Substitutions in a minibinder against a methyltransferase DNA binding domain protein

The surface this minibinder covers lies mostly near the target's N-terminus, where a strand runs into a loop between neighbouring helices. It offers exposed backbone and nonpolar side chains, with charged groups around the rim. The target is the methylated-DNA-[protein]-cysteine S-methyltransferase DNA binding domain-containing protein from Oceanospirillum. Every structure and effect here comes from computational prediction, with nothing measured in a lab.

Target sequence: MYYQFALSPLGSLMLAEQQANTGLSLLYIGDSPEVLMAEAEAAFPDRHWQRSDHLMPYLEQICSALVNQSPFPELPLNLAGTAFQQQVWQALQDIPFGETISYSQLAERLGMPTAVRAVASACGANQVALLIPCHRVVRKNGDLSGYRWGIARKRQLLVMEAGDEGKKTKRESRPTC

Starting binder: SITIEFVKIVKSTSSEDLKNNYKQAKKLLKKLEKQSNKKKKSYYFQYLKFFLKFMIYDIKEELERRAQ

The binder's first helix sets Thr3 against target Ala6 and Met56, with a hydrogen bond to the Leu7 backbone, and Ile4 against target Met56 and Glu60. Its third helix lays Tyr43, Tyr47, Phe50, Phe51, Phe54 and Tyr57 across target residues 5 to 11 and 31 to 34. Binder Lys53 and Asp58 form salt bridges with target Asp31 and Arg51, respectively. Each round alters the parent sequence, meaning the best design so far.

Round 1 tests S1E+Y57K, and the predicted affinity declines sharply. In the parent, binder Ser1 grazes target Glu60, while Tyr57 rests on target Phe5, Pro33 and Glu34. The variant has no reliable pose to inspect. Losing the aromatic cover or placing an acid beside Glu60 could each be responsible, and both substitutions are dropped.

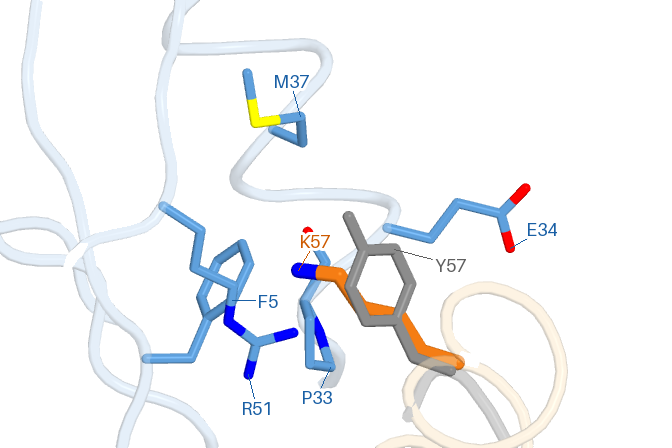
Y57K overlaid on the parent's pose near target Phe5, Pro33 and Glu34, with the old side chain gray, the new one orange and target residues blue. The close-ups each come from a single predicted structure, whose polar contacts are dashed; a bond that most other predictions lack is treated as absent in the text.

In round 2, the computed binding call for F6I is a gain. Phe6, in the binder's first helix, has no lasting target contact, and Ile6 only brushes target Leu7. Elsewhere, binder Ile4 loses its packing on Met56 and Tyr43 its packing on Pro9. The smaller side chain may let the helix settle differently, but the contacts do not explain the gain. F6I enters the parent sequence.

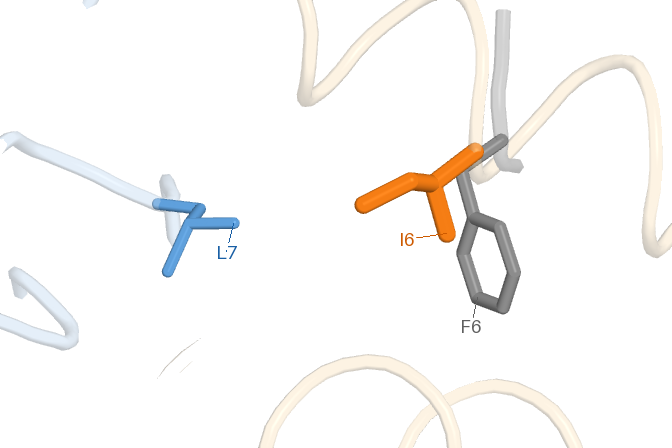
F6I beside target Leu7.

Round 3 makes I4R+F50N, and modelled binding trails the parent's by a wide margin. Binder Ile4 packs against target Glu60; Arg4 forms a salt bridge with it and also reaches Met56, while Ser1 gains packing on Glu60. In the third helix, Phe50 covers target Leu10, Gly11 and Asp31, whereas Asn50 retains only Gly11. The lost cover looks the likelier cause, though the pairing leaves that open.

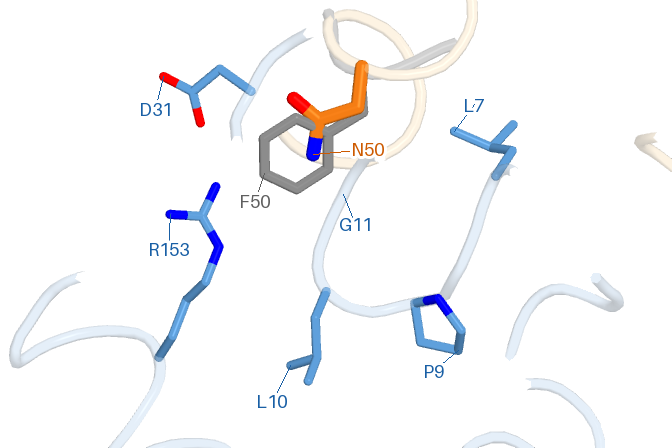
F50N near target Leu10, Gly11 and Asp31.

For V7F+F50N in round 4, the expected affinity falls steeply. Neither valine nor phenylalanine at binder position 7 holds a target contact in this comparison, and Asn50 again touches only target Gly11. Two large losses now share F50N, suggesting that a short polar amide cannot replace a broad ring over this loop.

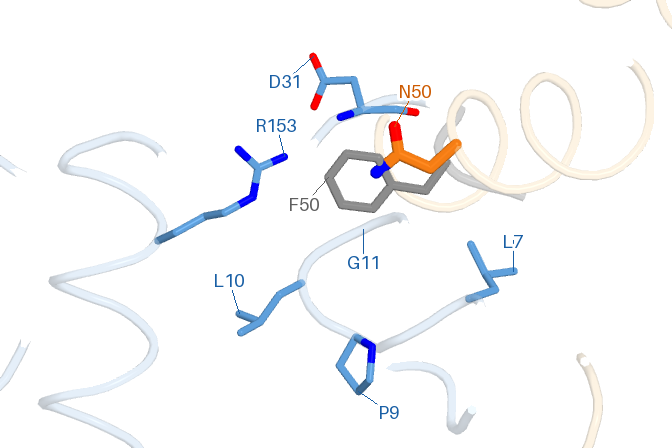
F50N from the V7F+F50N variant, facing target Leu10, Gly11 and Asp31.

The predicted call for D58N in round 5 is a large loss. Asp58, in the binder's third helix, pairs with target Arg51, and with asparagine the complex cannot be placed with confidence. The side chain keeps nearly the same size but loses its charge, so the salt bridge probably helps anchor the binder.

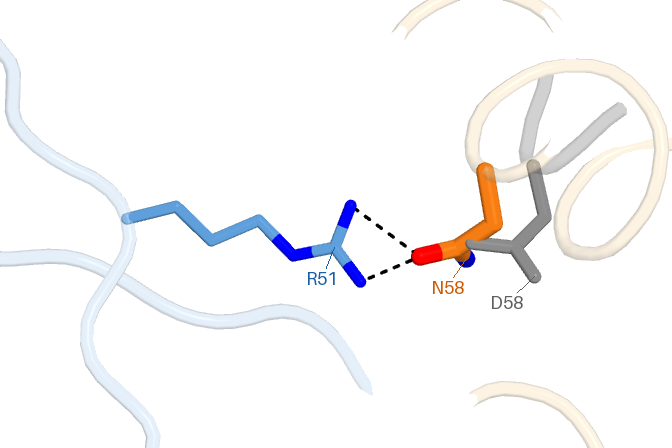
D58N with target Arg51.

Round 6 introduces S1H+T3I, whose computed binding falls far behind the parent's. Binder His1 keeps the hydrogen bond that Ser1 now makes to target Glu60 and adds packing. Ile3, however, only skims target Gln4, Phe5, Ala6 and Met56, and has no hydroxyl to preserve the bond from Thr3 to the Leu7 backbone. An exposed strand edge favors a polar partner, which points to T3I, although it is not tested alone. The parent still carries only F6I.

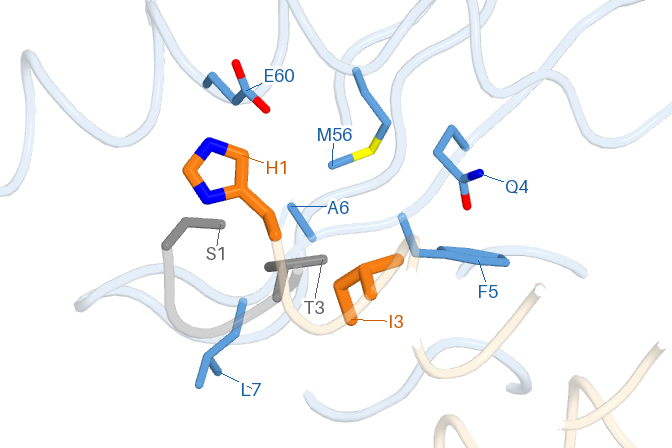
S1H+T3I near target Ala6, Leu7, Met56 and Glu60.

With I2M in round 7, the modelled affinity holds steady. Binder Ile2 packs against target Leu7, while Met2 lies against the target's terminal Cys177 and makes a backbone-to-backbone hydrogen bond with it. Chain ends are often mobile, so this exchange may be worth little. Ile2 stays.

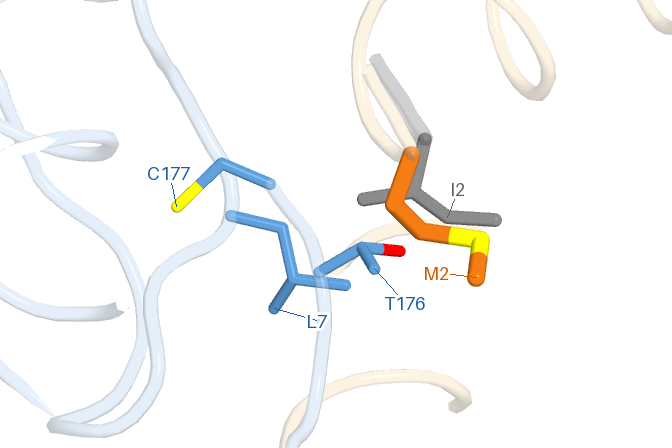
I2M with target Leu7, Thr176 and Cys177.

In round 8, the expected call for K41R is no change. This binder loop position keeps its positive charge, and neither side chain engages the target consistently. Binder Tyr43 regains its packing on target Pro9 without evident benefit, and the substitution is set aside.

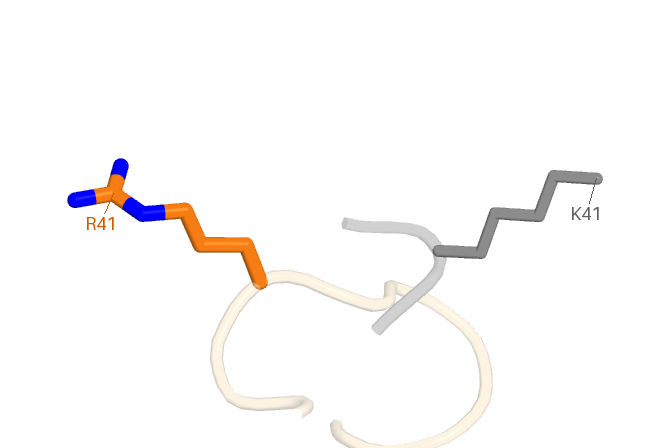
K41R, with the old binder overlaid on the new pose and no target residue near enough to draw.

Round 9 tries F50Y, and predicted binding resembles the parent's. Binder Tyr50 preserves the packing on target Leu10, Gly11 and Asp31 and adds a hydrogen bond to Arg153, while Tyr43 again meets Pro9. Set beside the asparagine variants, this suggests that the ring is what matters. An exposed hydrogen bond competes with water and may add little. Phe50 is retained.

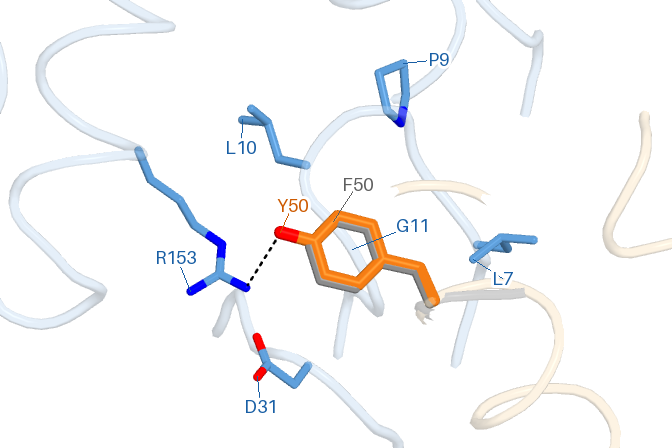
F50Y among target Leu10, Gly11, Asp31 and Arg153.

For V7F+D58E in round 10, the computed affinity improves. Binder Val7 has no stable contact, but Phe7 now packs against target Gln4, and Glu58 keeps the salt bridge to target Arg51 with a longer side chain. Added surface, a more comfortable reach to the arginine, or both could account for the gain. The presence of V7F in an improved design also strengthens the case against F50N in round 4. The parent sequence becomes F6I+V7F+D58E.

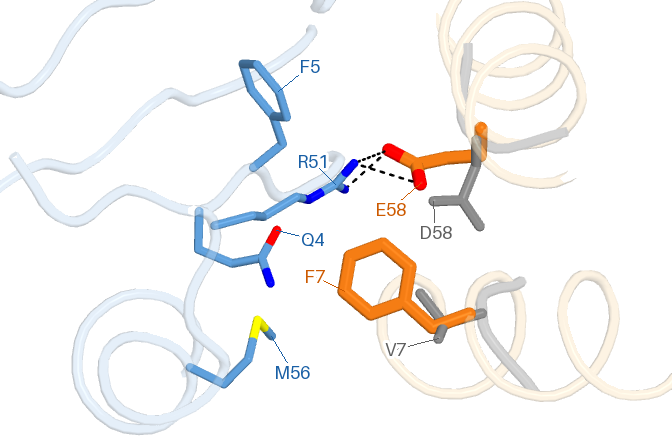
V7F+D58E near target Gln4 and Arg51.

Round 11 combines S14T+K53A, and the modelled call is no change. Binder loop position 14 stays clear of the target with either residue. Lys53 packs on target Asp31 and Ser32 and forms a salt bridge with Asp31; Ala53 keeps only Ser32. New contacts from binder Ile2 to Cys177 and from Tyr43 to Pro9 could be masking a cost. Neither substitution is kept.

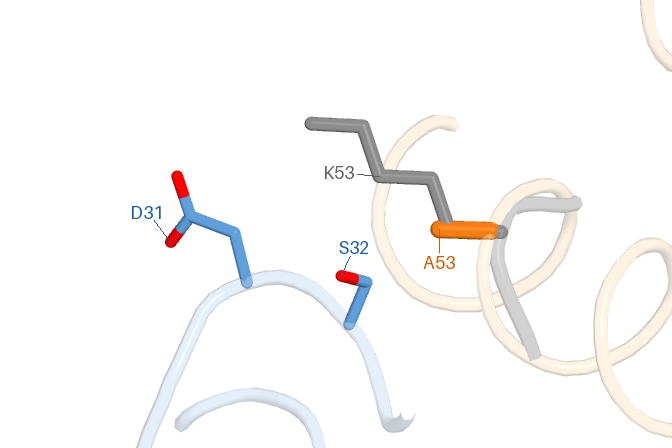
K53A from the S14T+K53A variant, beside target Asp31 and Ser32.

In round 12, expected binding by F45K+K53A matches the parent's. Position 45 of the binder's third helix makes no sustained target contact as phenylalanine or lysine. Ala53 again gives up target Asp31, this time without new contacts elsewhere, so that salt bridge appears dispensable. The parent is unchanged.

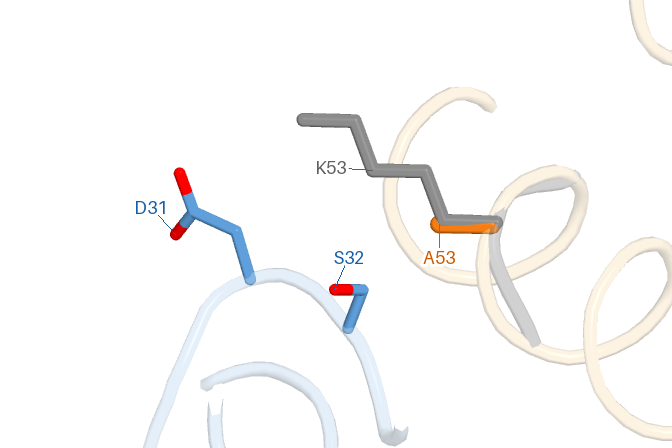
K53A from the F45K+K53A variant, beside target Asp31 and Ser32.

With S36V in round 13, the predicted affinity stays level. The position lies in the binder's second helix, and neither serine nor valine settles against the target, consistent with the lack of effect. Ser36 stays.

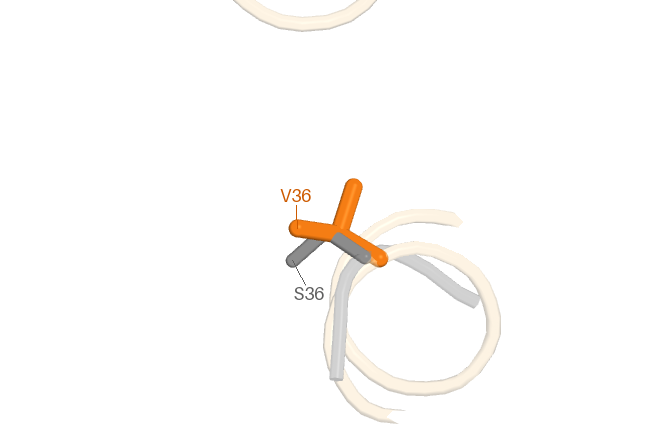
S36V, with no target residue close enough to show.

The computed call for F7K in round 14 is a heavy loss. Binder Phe7 rests on target Gln4, and the lysine variant yields no dependable pose. Earlier parents dock with valine here, so losing the ring seems an incomplete explanation. A positive charge may be unwelcome near target Arg51, or the binder may need a nonpolar residue at this spot.

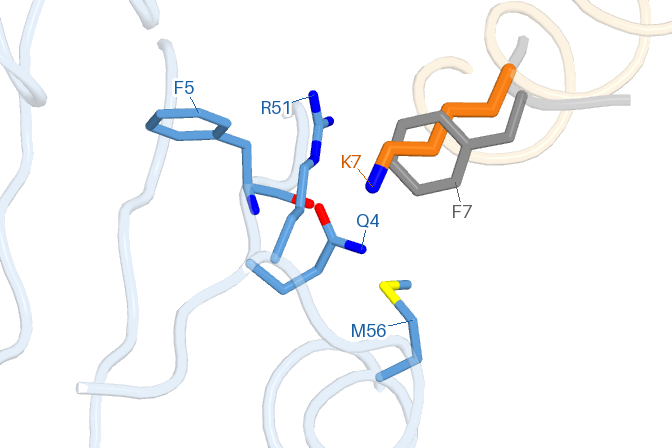
F7K overlaid on the parent's pose near target Gln4, Phe5, Arg51 and Met56.

Round 15 tests I4R alone, and modelled binding is comparable to the parent's. Binder Ile4 now packs on target Met56; Arg4 preserves that contact and adds packing and a salt bridge with Glu60. The extra pairing brings no clear advantage, so Ile4 remains. Although the parent differs, this tolerance further implicates F50N in round 3.

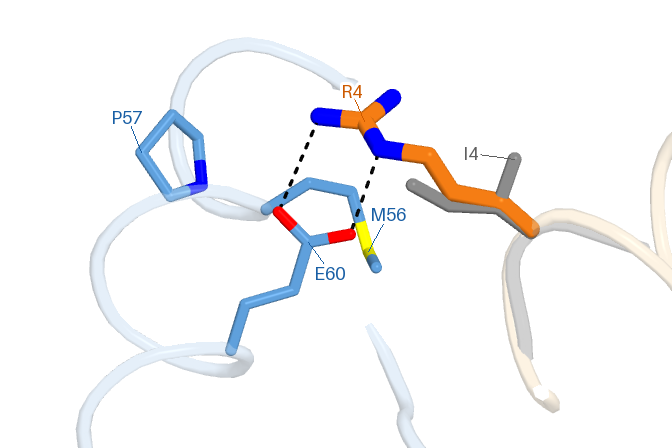
I4R beside target Met56, Pro57 and Glu60.

For Y43E+F51M in round 16, the expected affinity is essentially unchanged. Binder Tyr43 only grazes target Gln156 in this parent, and Glu43 holds no contact. Met51 packs against target Leu7 as Phe51 does, suggesting that a flexible nonpolar chain can do the ring's job here. The pair is not carried forward.

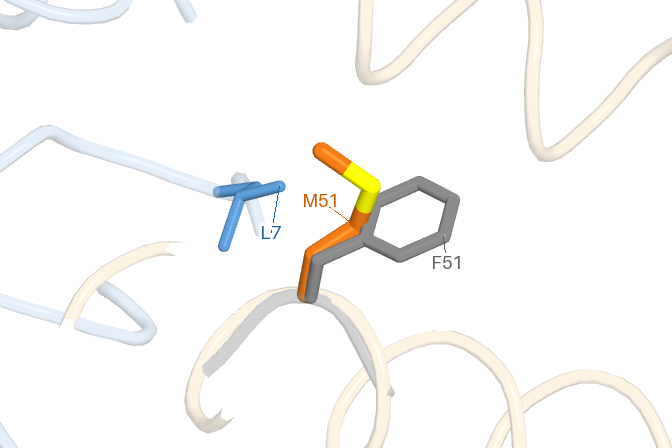
F51M against target Leu7.

Round 17 isolates K53A, and the predicted call is no change. Binder Ala53 still touches target Ser32 and loses Asp31. With no accompanying substitution to compensate, this is the clearest sign that the salt bridge contributes little, perhaps because water solvates both charges well. The parent keeps Lys53.

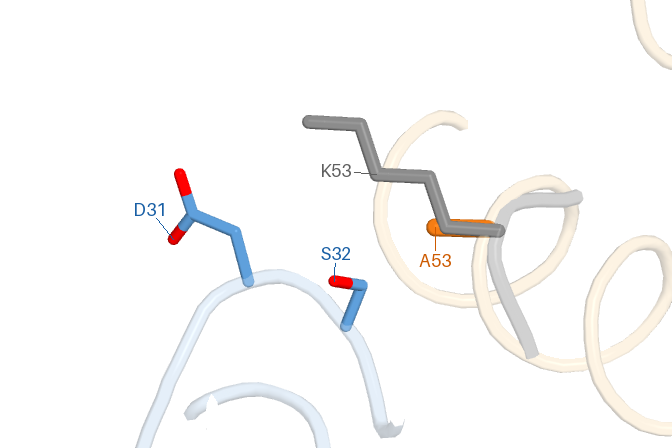
K53A alone, next to target Asp31 and Ser32.

In round 18, computed binding by E33K+Y43E stays close to the parent's. The charge reversal at position 33, in the binder's second helix, involves no persistent target contact. Glu43 again forgoes the light touch on target Gln156, supporting a peripheral role for this position. Neither substitution is adopted.

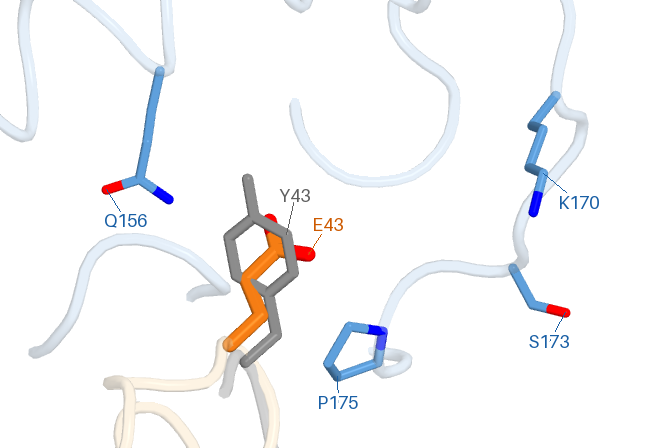
Y43E near target Gln156, Lys170, Ser173 and Pro175.

The best design overall is F6I+V7F+D58E, from round 10. Its predicted binding is far better than that of the starting binder, and its interface is modelled with confidence.

Final binder: SITIEIFKIVKSTSSEDLKNNYKQAKKLLKKLEKQSNKKKKSYYFQYLKFFLKFMIYEIKEELERRAQ

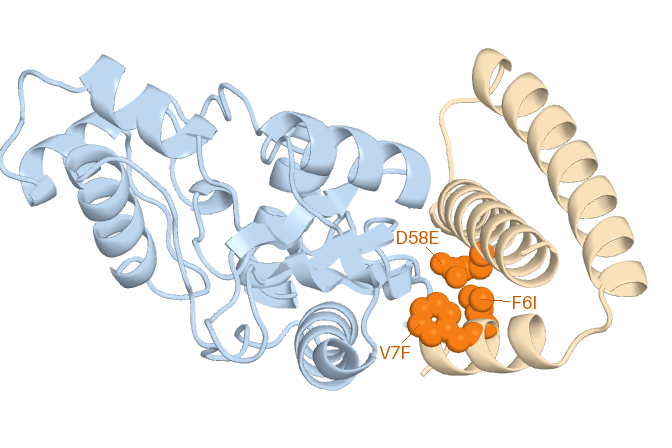
The final complex, with the target pale blue, the binder pale orange and the side chains that differ from the start as orange spheres.

The predictions favor a largely aromatic face on the binder's third helix: Tyr47 over target Leu7 and Pro9, Phe50 over Leu10, Gly11 and Asp31, Phe51 on Leu7, Phe54 over Phe5 to Leu7 and Pro33, and Tyr57 over Phe5, Pro33 and Glu34. Position 50 accepts either phenylalanine or tyrosine, and position 51 tolerates methionine. Tyr47 and Phe54 are never varied, so their importance rests on contacts alone. Position 58 needs an acid facing target Arg51. On the first helix, the models favor threonine at 3 for the Leu7 backbone, isoleucine or arginine at 4 against Met56, isoleucine over phenylalanine at 6, and a nonpolar residue at 7, where phenylalanine reaches Gln4.

The clearest things to avoid are removing the charge at binder position 58 and placing lysine at 7. Asparagine at 50, isoleucine at 3 and lysine at 57 are also suspect, though each appears only in paired substitutions. Salt bridges to target Asp31 or Glu60 and a hydrogen bond to Arg153 are optional in these models, and the substitutions tried at binder positions 14, 33, 36, 41, 43 and 45 leave predicted binding about where it is.